How do you grip a mostly helical surface where charged side chains crowd around a small nonpolar patch? Covering the patch takes water away from the acids and arginines beside it, and they need something in return. That was the problem posed by this site on 3-hydroxybutyryl-CoA dehydrogenase from Streptomyces. The structures I'll describe were modelled, so take every effect on binding as a prediction, with no measurement behind it.

Here is the target: MSRDIRRVGVVGGGQMGAGIAEVCARAGLDTVVCEVDAVAARDRVAASLDRAVERGKLTRAAARDALDRMVFSGSLEDLADRQLVVEAVVENADAKTEIFTALDKIVEAPDAVLASNTSSLPVELSAPTPWDR

And here is the starting binder, a nanobody: QVQLVESGGGLVQPGGSLRLSCAASGFTISDYNMYWVRQAPGKGPEWLSHMAGLFGTTKYTDSVKGRFTISRDNAKNTLYLQMNSLKPDDTAVYYCVAKDDGDGDLEYWGQGTQVTVSS

Co-folded model of the target and the binder:
């Protein structure tokens, strides 16, 4: 796990998930984004990369290479071979629980890291969690 | 050698539609940031819409958002502006503009096409 991470997954292609995925892809990582509206997720990343190129922060070649490292999919099954999976769906404890339960079955590597990007909910609303009471 | 030629302007009633075309030659439009700009009589230029060169991301000014749509056909090297729900205030000369990435030092303008919305 603490070795070379090359293959990452992101669940959720909204603003935060798209941002996480873009950072990973620009860092050279093979990135799969799982999102119901995969087209919208791809468009969000493409728009961010276009902005970076326009502002001179990123070359056209680097932007093209970053997007080419990304796969946008509607299926959690495409995350099976990921070494790190970041969950970035909207704040809904039931949805996060369902996703982690599915990922636990889908992700094949026993040493893969499954991480949650939990927002700042009041403690009363976020307790109990399914994995830590 | 670089040339942008607008067409599709004309007279239209309020609520009507027009589609403007901008045929580019001497360069590939997907290598440039492309814009539609209009200039009404006695007013300064208004930058209406933008299409980024690399991935084609679009932006619109508030006055036309939801009514106008920028698009391109890279095989025809042509930029389009679909204008719906036209208003008298949309009366202007419409220009196609190409700007390079980054610094934006190079700007190329077409000759313009007149759009007149008359009640």
């Amino acid at each position: 796990m603490s070795r070379d991470i090359r293959r990452v997954g992101v669940v959720g292609g909204g603003q935060m998930g798209a941002g996480i995925a873009e950072v990973c892809a620009r860092a050279g990582l093979d990135t799969v984004v799982c999102e119901v509206d995969a087209v919208a997720a791809r468009d969000r990343v493409a728009a961010s990369l276009d902005r970076a190129v326009e502002r001179g922060k990123l070359t056209r070649a680097a932007a093209r290479d970053a997007l080419d490292r990304m796969v946008f999919s509607g299926s959690l099954e495409d995350l099976a071979d990921r070494q790190l999976v970041v969950e970035a769906v909207v704040e809904n404890a039931d949805a996060k629980t369902e996703i982690f339960t599915a990922l636990d079955k889908i992700v094949e590597a026993p040493d893969a890291v499954l991480a949650s990007n939990t927002s700042s909910l009041p403690v009363e609303l976020s307790a109990p969690t399914p994995w830590d009471r | 050698q670089v040339q942008l030629v607008e067409s599709g302007g004309g007279l239209v009633q309020p609520g009507g539609s027009l589609r403007l075309s901008c045929a580019a030659s001497g360069f590939t439009i997907s290598d440039y940031n492309m814009y539609w700009v209009r200039q009404a009589p006695g007013k300064g230029p208004e930058w209406l819409s933008h299409m980024a060169g690399l991935f084609g991301t679009t932006k619109y000014t508030d006055s036309v958002k939801g009514r106008f749509t920028i698009s391109r056909d890279n095989a025809k090297n042509t930029l389009y502006l679909q204008m719906n729900s036209l208003k008298p205030d949309d009366t202007a000369v419409y220009y196609c503009v190409a700007k390079d990435d980054g610094d934006g030092d190079l700007e190329y303008w077409g000759q313009g096409t007149q759009v007149t919305v008359s009640s």

I'll number each chain sequentially, without an antibody scheme. At the start, the binder's CDR2 lay against the target around D50, while CDR1 and CDR3 met the target's R60. Each trial made one substitution in the best design so far, which I'll call the baseline.

The first trial was L54Y, in CDR2, where the leucine rested against the target's R60. The predicted outcome was a looser binder than the baseline. The variant could not be placed reliably on the target, so I can only suggest that the ring was too bulky for the space. Leucine stayed.

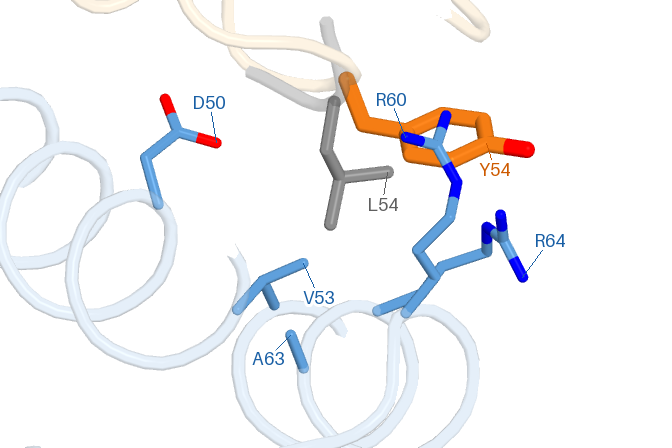
L54Y laid onto the earlier design's pose, with the old side chain gray, the new one orange, and target residues D50, V53, R60, A63 and R64 blue. In every panel, a dashed line is a polar contact in that particular model; a bond that most other predictions lack is treated as absent in the text.

Next came T57S, also in CDR2. The threonine touched the target's A47 and D50, and hydrogen-bonded to D50 through both backbone and side chain. After T57S, the binder was predicted to hold on more tightly than the baseline did. Serine kept those hydrogen bonds and the contact with A47, though it no longer packed against D50 in this model. Perhaps shedding the methyl let the hydroxyl sit more comfortably. T57S was carried forward.

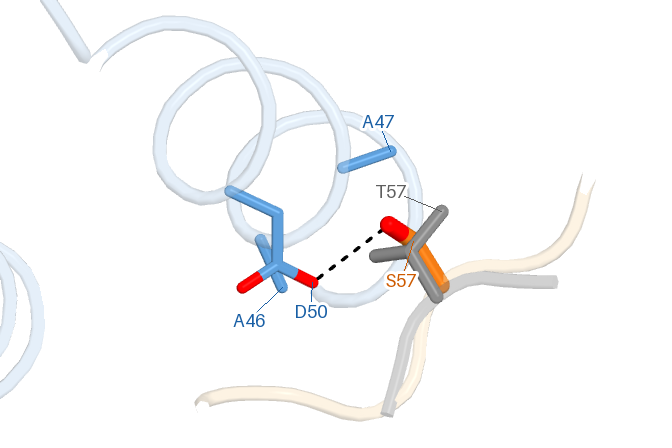
T57S, with target residues A46, A47 and D50.

In CDR1, Y32Q replaced a tyrosine that had no consistent contact with the target. This variant was expected to gain affinity, and it became the baseline. The glutamine only grazed the target's R60, which hardly explains the gain, although a slimmer polar side chain may have been an easier neighbour for the arginine.

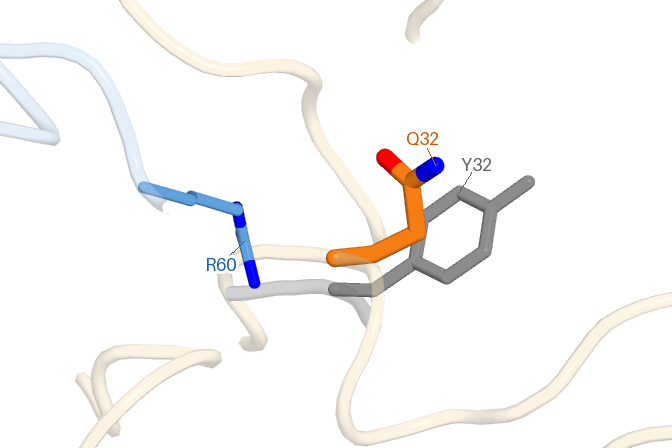
Y32Q, with the target's R60.

Over in CDR3, D101P replaced an aspartate that formed a salt bridge with the target's R60. For D101P, computed binding was lower. Proline found no lasting contact, and the binder's D31 traded its backbone hydrogen bond to R60 for a salt bridge. That apparently did not make up for the lost charge pair, and D101 stayed.

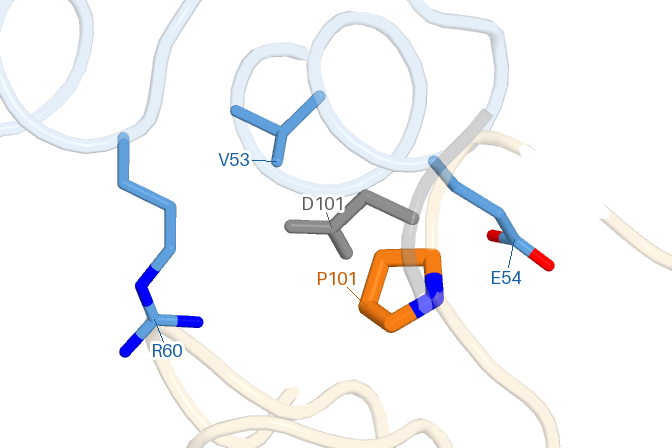
D101P, with target residues V53, E54 and R60.

D31V then changed that CDR1 aspartate, whose backbone hydrogen-bonded to the target's R60 in the baseline. The prediction was a far looser binder, and no dependable pose emerged. You might think a backbone contact would tolerate any side chain, but this acid had paired with R60 in other models, including the starting one. Its charge probably mattered.

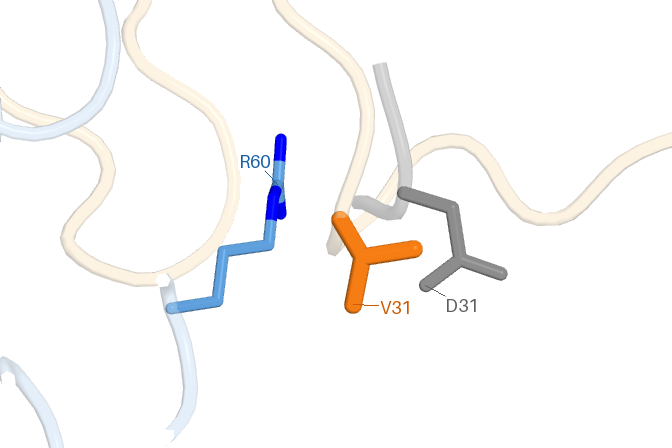
D31V laid onto the earlier design's pose, with the target's R60.

Back in CDR2, H50Y replaced a histidine that hydrogen-bonded to the target's E54. After this substitution, the modelled hold was far weaker than the baseline's, and the binder's placement was uncertain. Tyrosine can donate a hydrogen bond too, but its hydroxyl lies farther out and may have overshot the glutamate.

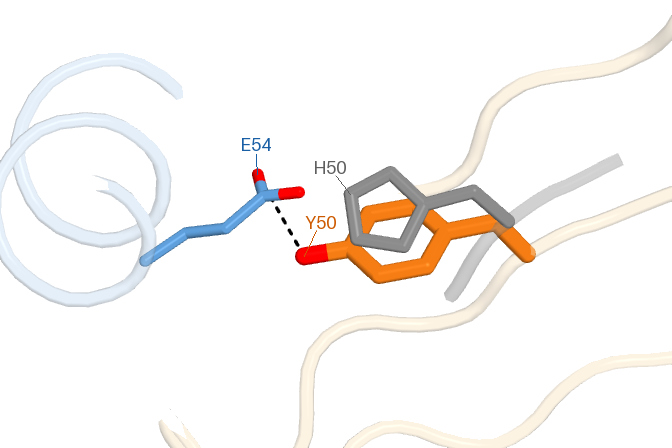
H50Y, with the target's E54.

G102I put a branched side chain on a CDR3 glycine that shared a backbone-to-backbone hydrogen bond with the target's E54. The variant was predicted to lose affinity. Isoleucine made no stable contact, and the binder's D31 again switched to a salt bridge with the target's R60. Glycine's flexibility may have been what let the two backbones meet.

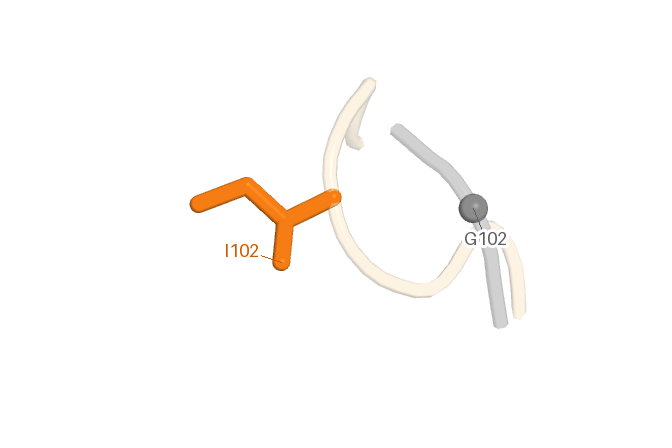
G102I, with the old binder laid onto the new pose and no target residue close enough to be drawn.

A52I enlarged a CDR2 alanine that sat against the target's D50. For A52I, predicted binding was much lower. There was no trustworthy pose to inspect, but where a methyl already reached the target, an isoleucine plausibly had nowhere to go.

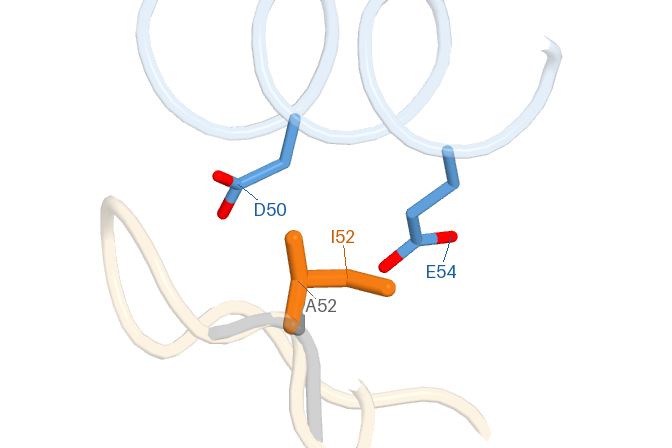
A52I laid onto the earlier design's pose, with target residues D50 and E54.

In CDR1, N33I replaced an asparagine that leaned on the target's E54. The computed outcome was a looser binder than the baseline. Isoleucine still touched E54, but the binder's H50 lost its hydrogen bond to that glutamate, and its D31 swapped the backbone bond to the target's R60 for a salt bridge. I would infer that a greasy neighbour disturbed the polar arrangement around E54.

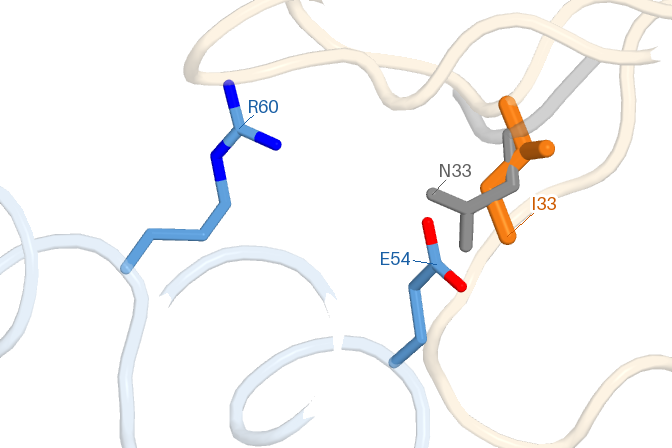
N33I, with target residues E54 and R60.

G53P changed a CDR2 glycine that just brushed the target's R60. After G53P, the binder was expected to hold on far more loosely, and the modelling did not settle on a pose. Proline restricts the backbone and removes its amide hydrogen, and either change could have distorted the loop.

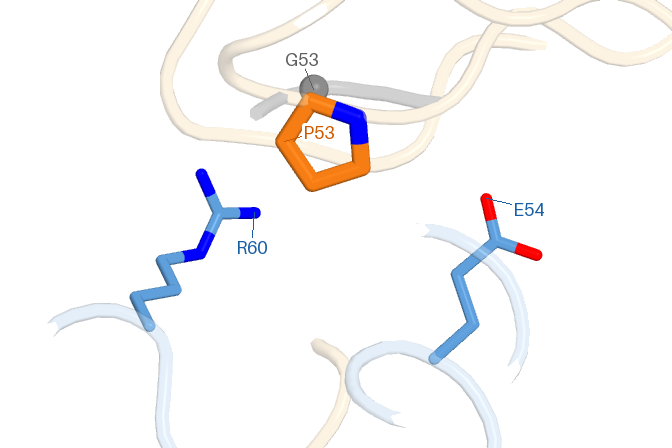
G53P laid onto the earlier design's pose, with target residues E54 and R60.

F55Y added a hydroxyl to the CDR2 phenylalanine. Its ring nestled among the target's A46, L49, D50, A63 and L67, while its backbone hydrogen-bonded to D50. The variant was predicted to lose a great deal of affinity, and its position on the target was left in doubt. In such a largely nonpolar pocket, the hydroxyl probably lacked room, a partner, or both.

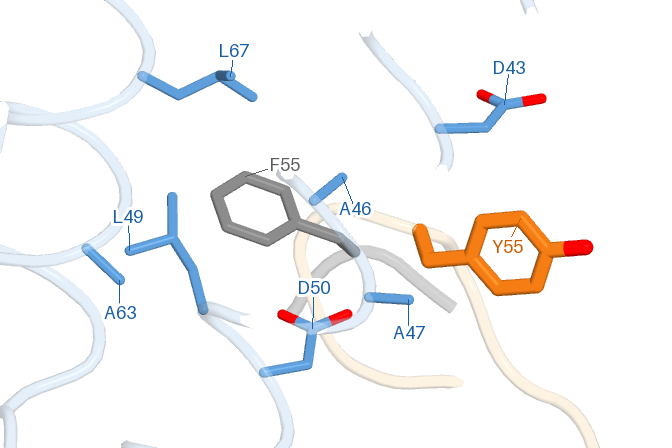
F55Y, with target residues including A46, L49, D50, A63 and L67.

L54F returned to the binder's leucine lying against the target's R60. For L54F, modelled binding was far lower, again without a reliable pose. Since tyrosine had also lost ground here, the likely trouble was what the two share, a broad, rigid ring.

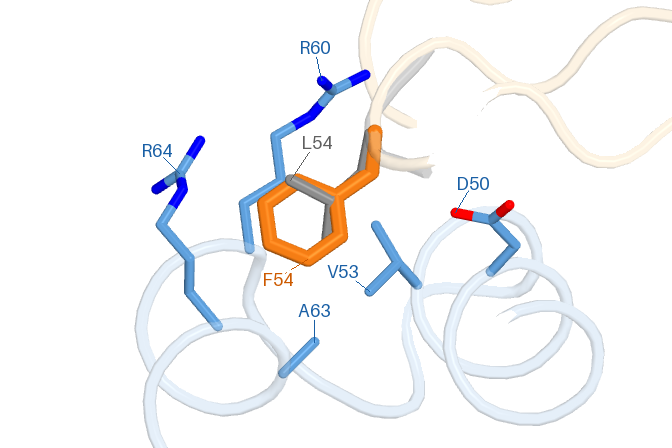
L54F laid onto the earlier design's pose, with target residues D50, V53, R60, A63 and R64.

F55G removed the binder's ring from among the target's A46, L49, D50, A63 and L67. The prediction came back as a much looser binder, with no convincing placement. Glycine would leave that patch uncovered and make the loop floppier, and both probably cost something. The baseline still carried only T57S/Y32Q.

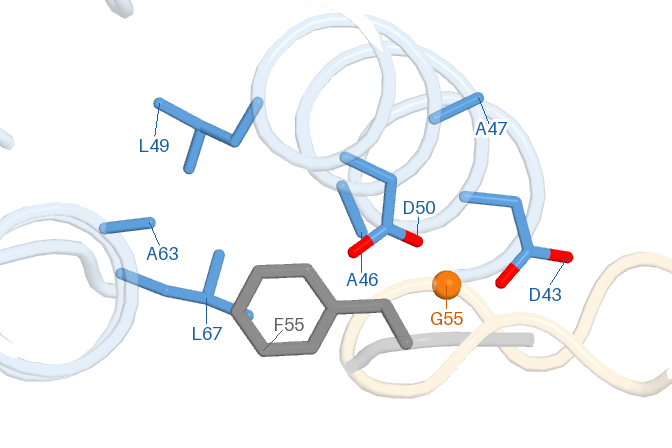
F55G, with target residues including A46, L49, D50, A63 and L67.

K59D reversed the charge of a CDR2 lysine in glancing contact with the target's R51. After K59D, the binder was predicted to hold on far more tightly, and this became the baseline. The aspartate had no persistent contact of its own, though the binder's H50 now also packed against the target's E54. Those contacts say little about so large a gain. Relief of repulsion between lysine and arginine is a reasonable guess, since charges act at a distance.

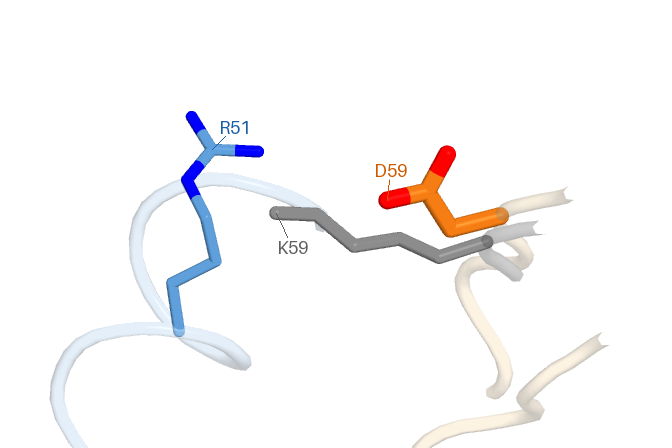
K59D, with the target's R51.

On that baseline, L54Q put an amide in place of the leucine that lay along the target's R60. This variant was expected to lose much affinity. Yet the glutamine still packed against R60 and even added a hydrogen bond to its backbone, so the contacts don't explain the loss. Possibly, stripping water from the amide cost more than the new bond returned.

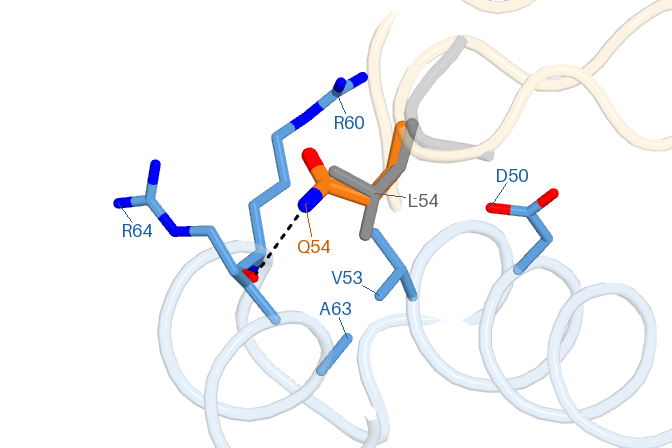
L54Q, with target residues D50, V53, R60, A63 and R64.

Q32N shortened the CDR1 glutamine that skimmed the target's R60. For Q32N, predicted binding was about steady. Asparagine made the same faint contact, suggesting that the amide's exact reach mattered little. The baseline kept its glutamine.

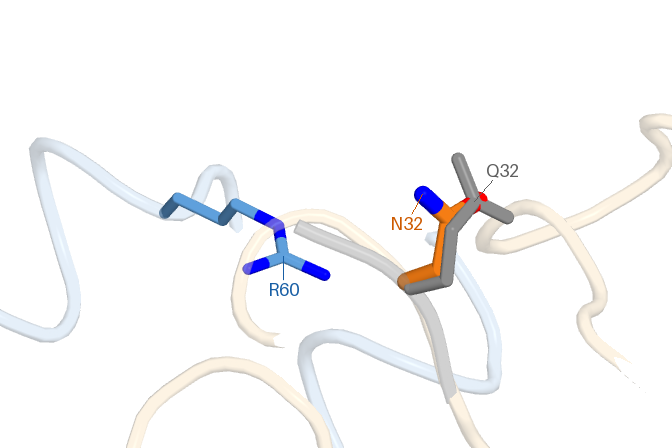
Q32N, with the target's R60.

G53T gave a small, branched side chain to the CDR2 glycine at the fringe of the target's R60. The computed outcome was a far looser binder, which could not be positioned with confidence. Taken with proline, this suggested that the loop needed either a backbone shape that favors glycine or the space that glycine leaves free.

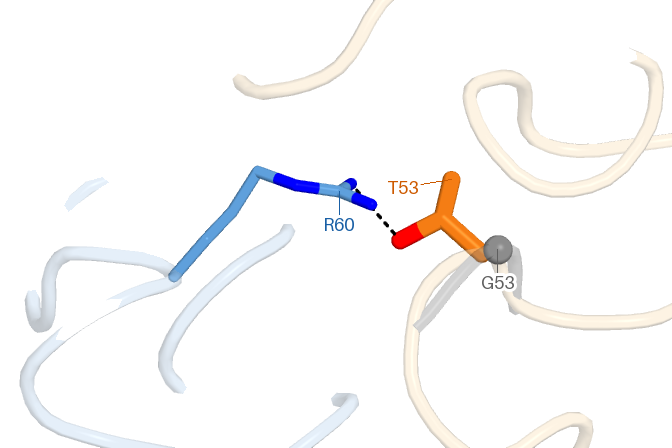
G53T, with the target's R60.

So the best design overall was Y32Q/T57S/K59D, predicted to bind far better than the starting nanobody, with a confidently modelled interface.

Here is its sequence: QVQLVESGGGLVQPGGSLRLSCAASGFTISDQNMYWVRQAPGKGPEWLSHMAGLFGSTDYTDSVKGRFTISRDNAKNTLYLQMNSLKPDDTAVYYCVAKDDGDGDLEYWGQGTQVTVSS

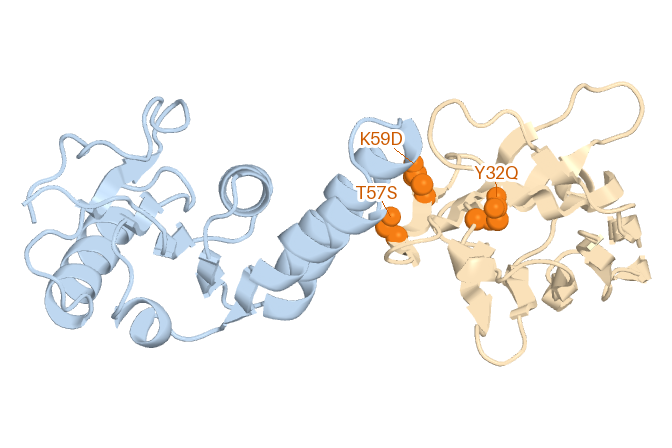
The whole final complex, with the target pale blue, the binder pale orange, and the side chains changed by Y32Q/T57S/K59D as orange spheres.

What, then, did this target want from a binder? The predictions favored a closely fitted CDR2, with F55 in the nonpolar patch, leucine at 54 against the target's R60, and the small A52 and G53 beside them. The backbone of binder residues 55 to 57 supplied hydrogen bonds to the target's D50, helped by a hydroxyl at 57, where serine was preferred to threonine.

Around that core, they favored polar partners for the charges. The target's E54 was met by the binder's H50, N33 and the backbone of G102, and its R60 by the binder's S30, D31 and D101. At the binder's rim, an amide suited position 32, and aspartate did far better than lysine at 59, so even residues that hardly reached the target deserved attention.

What the predictions advised against was extra bulk at binder positions 50 and 52, replacing the glycines at 53 and 102, nonpolar residues at 31, 33 and 101, a ring or an amide at 54, and either removing the ring at 55 or adding a hydroxyl to it.